# Side chain by side chain: a minibinder for a bacterial phosphoribosyltransferase domain

Our target was a bacterial phosphoribosyltransferase domain-containing protein.

Target sequence: MIYRDRKDAGNQLAGKLTHYRDKADVIVLGLPRGGVTVAYEIAEALHCPLDILIVRKIGFPGNPELAAGAVSETGTVVLNEDIVSGYGVSKEYLDRETARQKEEIARRITLYRQGKGVPPLTGKTVILVDDGVATGATIKAAISTLSREKIAKLVVALPVASQDAEREIAPRVDEWVCLQAPAGFRAVGNYYSDFTQVEDEEVVAMLK

Starting minibinder sequence: RPHFPNISAEQRIGALAAVVNYVSANDLEEITLDQVRAVVREFFKDHPEVTEKELEALSEMDLKHVKAFIESLQ

Every structure and binding outcome here was computed, and none was measured.

## Trial 1: Glu71Met

We began with Glu71Met, and the predicted result for binding was parity with the starting design. In the binder's third helix, Glu71 had rested against the target's Phe185. Methionine kept that contact and reached the target's Arg186 too, but binder Gln74 lost touch with target Phe195. Gain and loss may have cancelled, and the starting design stayed.

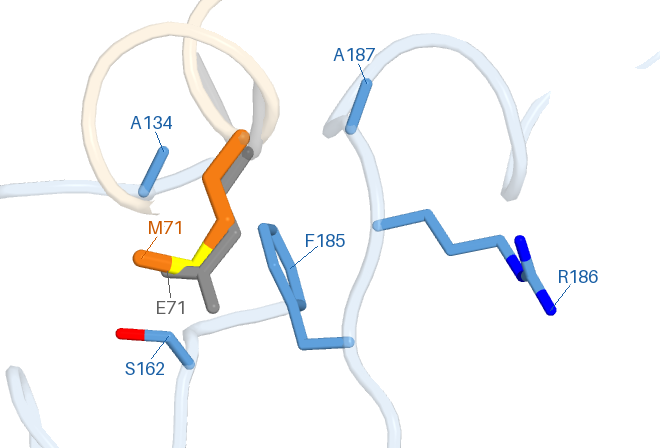
Glu71Met near the target's Phe185 and Arg186, with the old side chain gray, the new one orange and target residues blue. Each close-up shows one of several predicted models, with close polar atoms joined by dashes; the text goes by what most predictions agree on, which may be fewer bonds.

## Trial 2: Ala9Glu/Glu71Ile

Next came Ala9Glu/Glu71Ile, and predicted affinity worsened sharply. Binder Ala9, in the first helix, had sat against target Gly88, and Glu71 against target Phe185. The variant could not be placed reliably on the target. A charged glutamate may have fitted poorly where a methyl group had been, but either replacement could have been responsible, and neither was kept.

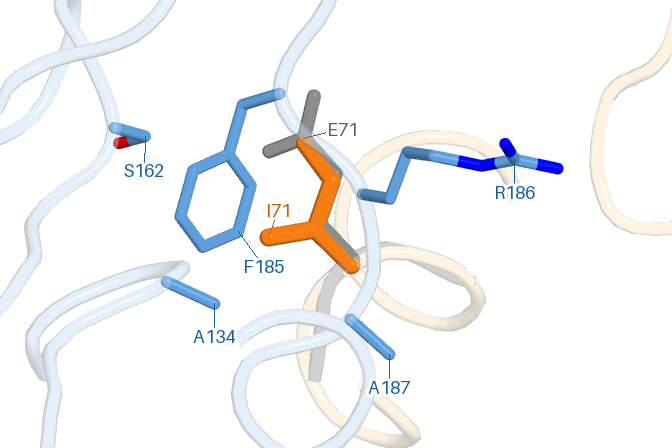
Glu71Ile laid onto the earlier design's pose, near the target's Ala134, Phe185 and Arg186.

## Trial 3: His65Arg/Gln74Thr

The His65Arg/Gln74Thr mutant was expected to bind far less avidly than the best design so far. From the binder's third helix, His65 had nestled against the target's Asp82, Ile83 and Tyr87, while the terminal Gln74 met target Phe195. You might expect arginine to welcome a nearby aspartate, but no dependable binding arrangement emerged. Perhaps the compact histidine ring fitted better, although its role was not isolated. The pair was dropped.

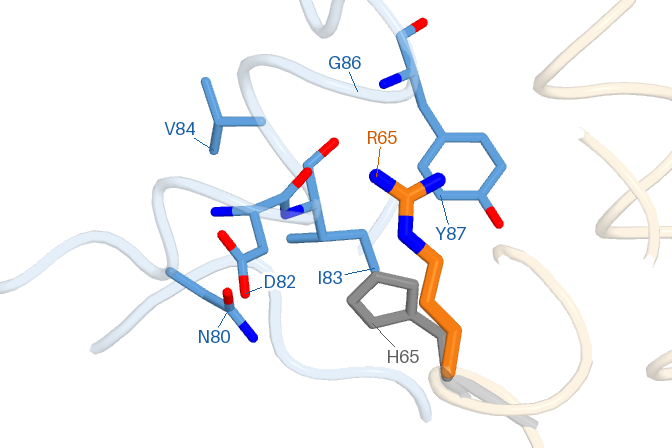
His65Arg superimposed on the earlier design's pose, beside the target's Asp82, Ile83 and Tyr87.

## Trial 4: Met61Val/Gln74Ile

Under Met61Val/Gln74Ile, modelled binding was severely impaired. Met61, in the binder's third helix, had lain against target Gly86 and Tyr87, its backbone hydrogen-bonded to the tyrosine, and binder Gln74 had touched target Phe195. The new contacts were too uncertain to read. Valine's shorter reach and weaker preference for helices offered one possible explanation, with the terminal change an open question. Both were discarded.

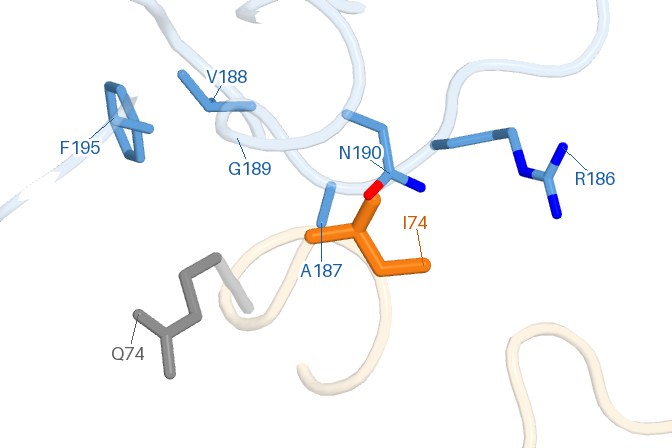
Gln74Ile overlaid on the earlier design's pose, near the target's Val188 and Phe195.

## Trial 5: Asn21Phe/Leu73Ser

The Asn21Phe/Leu73Ser variant's predicted grip was far looser than before. Asn21, in the binder's first helix, had made no lasting target contact, and Leu73, in its tail, had only grazed the target's Ala187, Val188 and Gly189. No convincing placement was found for the variant, and those sparse contacts did not explain so large a loss. The starting design remained.

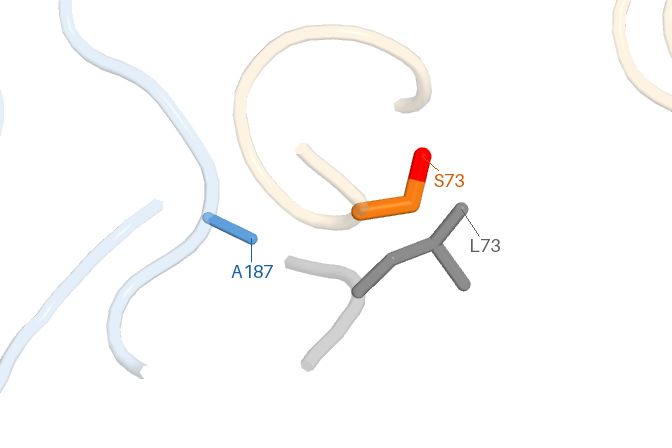
Leu73Ser beside the target's Ala187.

## Trial 6: Val20Asn

With Val20Asn on the binder, computed affinity decreased relative to the best design so far. Val20, in the first helix, had leaned on target Asn63, and asparagine kept that contact while adding a hydrogen bond. Elsewhere, however, binder Leu16, Glu71 and Gln74 lost their respective contacts with target Leu66, Phe185 and Phe195. The new bond apparently did not repay the lost packing, and valine stayed.

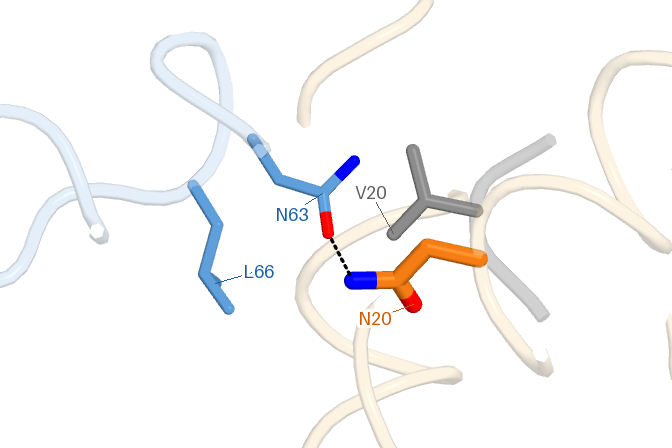
Val20Asn near the target's Asn63 and Leu66.

## Trial 7: Ala17Asn

For Ala17Asn, the binding prediction was a large gain over the best design so far. Ala17, in the binder's first helix, had scarcely reached target Asn63. Asparagine settled against the target's Phe60 and Gly62 and hydrogen-bonded to the backbone of Pro61. Loops often leave backbone groups available, so the amide probably supplied a polar partner while also filling space. This replacement was carried forward.

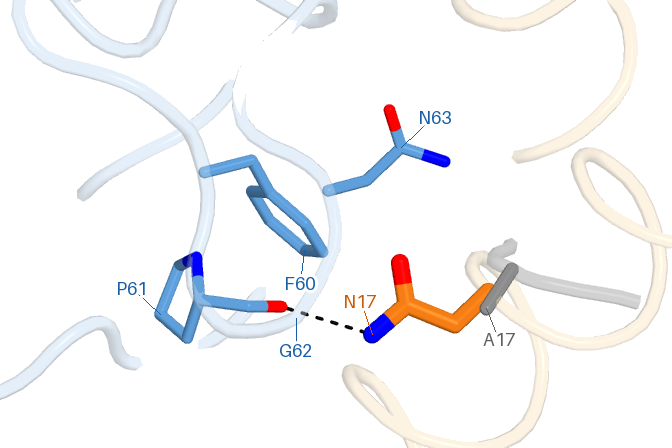
Ala17Asn beside the target's Phe60, Pro61, Gly62 and Asn63.

## Trial 8: Ile13Phe/Gln74Trp

Then came Ile13Phe/Gln74Trp, and predicted affinity worsened greatly. Ile13, in the binder's first helix, had fitted against the target's Phe60, Pro61 and Tyr87, and Gln74 against target Phe195. The variant gave no trustworthy complex. Bulky rings may have crowded either site, but we could not tell which, and both were set aside.

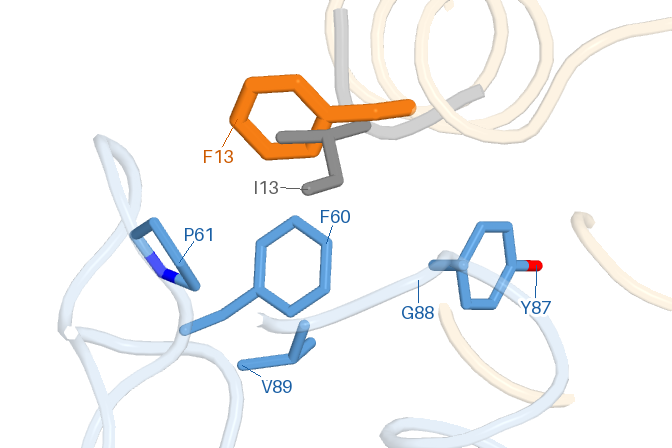
Ile13Phe among the target's Phe60, Pro61 and Tyr87.

## Trial 9: Glu29Ser/Asp62Leu

The Glu29Ser/Asp62Leu mutant was predicted to bind less avidly than the best design so far. Serine removed the salt bridge from Glu29, in a binder loop, to target Arg186. In the third helix, leucine exchanged Asp62's hydrogen bonds to target Tyr87 for simple packing. Binder His65 gained a hydrogen bond to that tyrosine, seemingly too little compensation. Either polar loss could have mattered, and the pair was left behind.

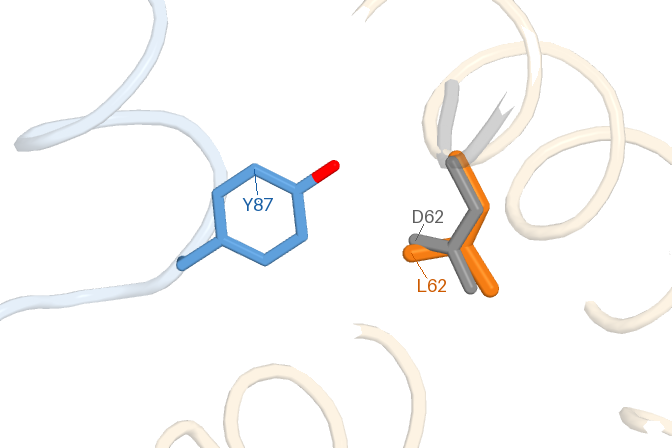
Asp62Leu next to the target's Tyr87.

## Trial 10: Ile13Thr/Asn17Ile

Computed binding under Ile13Thr/Asn17Ile was heavily impaired. At binder position 13, threonine still touched target Phe60 and hydrogen-bonded to the backbone of Tyr87, but no longer packed against Pro61 or Tyr87. At binder position 17, isoleucine met target Phe60, Gly62 and Asn63, but lacked asparagine's bond to the Pro61 backbone. Together, these changes suggested that it mattered which site was greasy and which polar. Neither was retained.

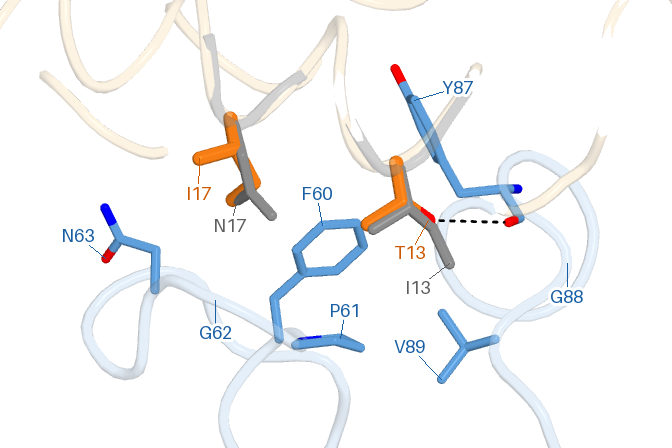
Ile13Thr/Asn17Ile near the target's Phe60, Pro61, Gly62, Asn63 and Tyr87.

## Trial 11: Asp62Glu/Phe69Leu

With Asp62Glu/Phe69Leu, both in the binder's third helix, the modelled grip was looser than before. Glutamate preserved the charge but merely rested on target Tyr87, without aspartate's hydrogen bonds. Leucine, like Phe69, touched target Glu65 and Leu66. Binder His65 gained a bond to Tyr87, and binder Leu73 a contact with Glu65. The longer acid or the missing ring may have outweighed those additions, and the variant was dropped.

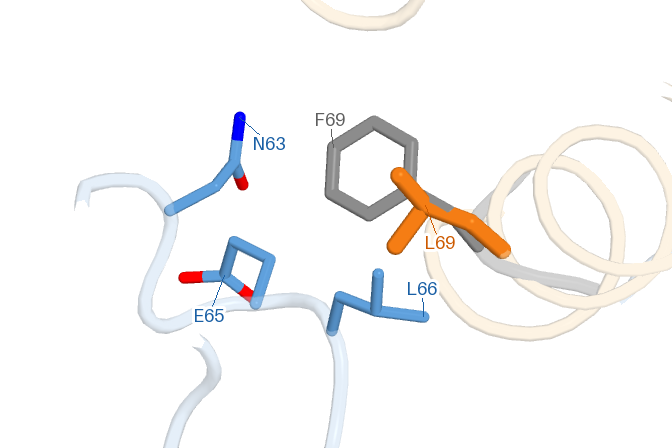
Phe69Leu beside the target's Asn63, Glu65 and Leu66.

## Trial 12: Asp62Trp

With Asp62Trp alone, predicted affinity fell far below that of the best design so far. Where aspartate had hydrogen-bonded to target Tyr87, tryptophan left the binder without a credible docking position. Here position 62 was isolated, and a large aromatic group seemed a poor substitute for a small polar one. Aspartate stayed.

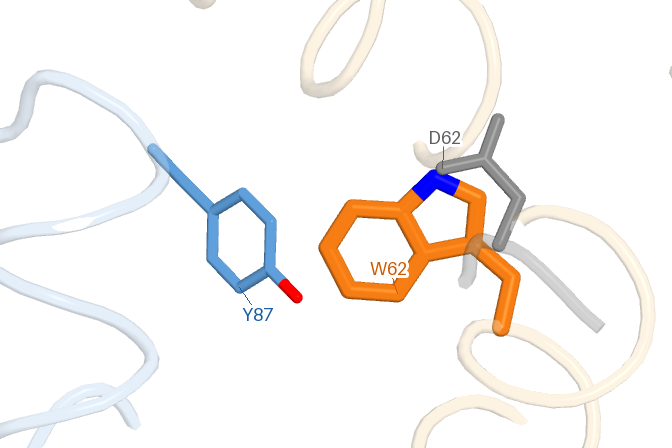
Asp62Trp near the target's Tyr87.

## Trial 13: Glu71Met/Leu73Arg

When binding was computed for Glu71Met/Leu73Arg, the result was a gain over the best design so far. In that design, binder Glu71 only skimmed the target, whereas methionine lay against its Phe185 and Arg186, plausibly suiting the ring and the arginine's hydrocarbon stem. Binder Leu73 had brushed target Ala187 and Val188; arginine brushed Ala187 and the oppositely charged Glu65.

Recall that Glu71Met alone had made little difference to the starting design. The gain could therefore have come from arginine, from the combination, or from methionine acting differently alongside Asn17. Both replacements were carried forward.

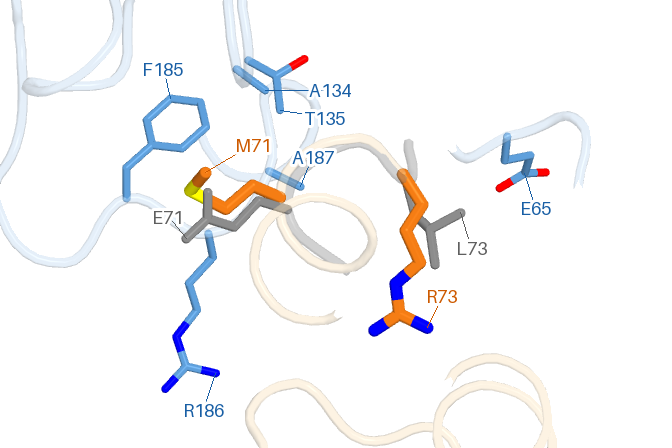
Glu71Met/Leu73Arg near the target's Glu65, Phe185, Arg186 and Ala187.

## Trial 14: Leu16Lys

Leu16Lys followed, and expected affinity worsened steeply. From the binder's first helix, lysine touched the same target residues as leucine had: Phe60, Leu66 and Tyr87. Placing a charge among such largely nonpolar neighbours probably cost it favorable interactions with water. Binder Asn17 also lost contact with target Gly62, and binder His65 with target Asp82. Leucine was retained.

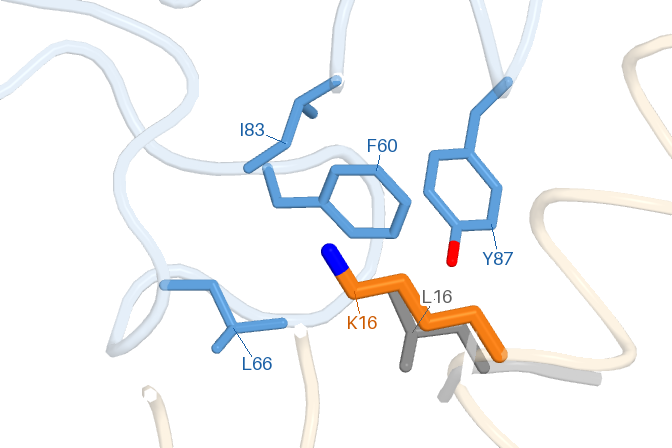
Leu16Lys among the target's Phe60, Leu66, Ile83 and Tyr87.

## Trial 15: Ile13Leu/Asp62Asn

The Ile13Leu/Asp62Asn mutant was expected to bind much less avidly than the best design so far. Asparagine preserved the hydrogen bonds to target Tyr87, while leucine kept target Phe60 but traded Pro61 for Tyr87. Binder Arg1 gained contact with target Ser85, yet binder Arg12 stopped packing against Tyr87, and binder Asn17 against target Phe60 and Gly62. Altered branching may have unsettled the first helix, or the lost charge may have mattered. Neither replacement was kept.

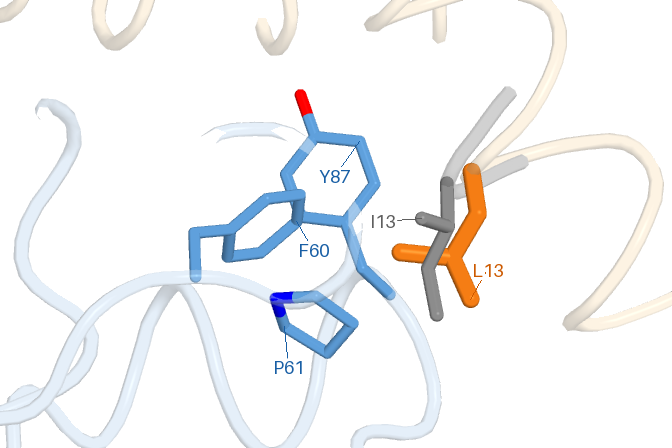
Ile13Leu beside the target's Phe60, Pro61 and Tyr87.

## Trial 16: Val20Met/Ala68Met

With Val20Met/Ala68Met on the binder, predicted affinity increased relative to the best design so far. Val20 had by now only grazed target Asn63, whereas methionine reached across Phe60, Asn63 and Leu66. In the binder's third helix, Met68 pressed against target Thr135, which alanine had hardly reached.

Binder Asn21 and His65 gained hydrogen bonds to target Asn63 and Tyr87, respectively, and binder Phe69 met Asn63. In exchange, binder Leu16 lost target Leu66, His65 lost target Asp82, and binder Asp62's backbone lost its bond to Tyr87. The long, flexible side chains probably filled unused space, although neither was tested alone. Both were kept.

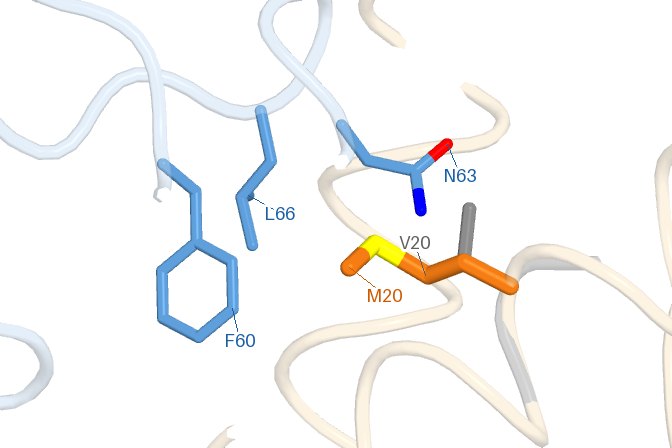
Val20Met near the target's Phe60, Asn63 and Leu66.

## What this target wanted from a binder

The best design overall carried Ala17Asn/Val20Met/Ala68Met/Glu71Met/Leu73Arg. Its interface was modelled with confidence, and its predicted binding was far better than the starting design's.

Final sequence: RPHFPNISAEQRIGALNAVMNYVSANDLEEITLDQVRAVVREFFKDHPEVTEKELEALSEMDLKHVKMFIMSRQ

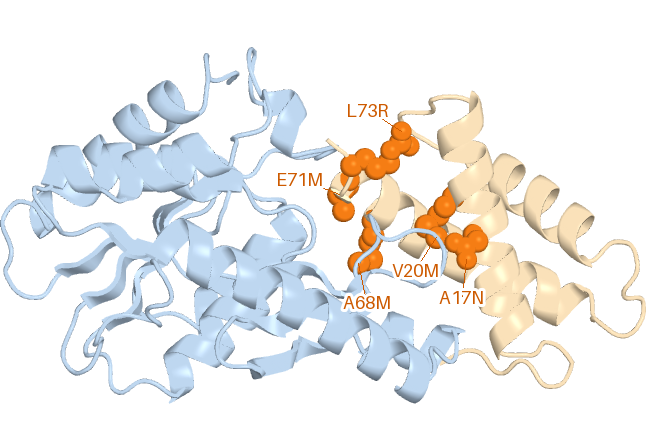
The whole final complex, with the target pale blue, the binder pale orange and side chains that differ from the start as orange spheres.

So what did the predictions favor? Against the target's loop from Phe60 to Leu66, they favored a first helix with nonpolar Ile13 and Leu16, plus Asn17 to hydrogen-bond to the loop's backbone. That asparagine was the only replacement to bring a gain on its own. Around target Tyr87, the preferred designs kept binder Arg12 for a hydrogen bond to the target backbone, Met61 and His65 for packing, and the short, polar Asp62. They also kept the binder's acidic Glu29 opposite target Arg186, and its basic Lys64 opposite target Asp82.

Where contact was thin, the predictions favored flexible methionines at binder positions 20, 68 and 71, along with Arg73 near target Glu65, though these gains came only in pairs. They argued against lysine at 16, asparagine at 20 and tryptophan at 62. Every pair that altered binder Ile13 or Gln74 also fared far worse, which called for caution without fixing blame. Above all, they favored adding hydrogen bonds while preserving most of the surrounding packing.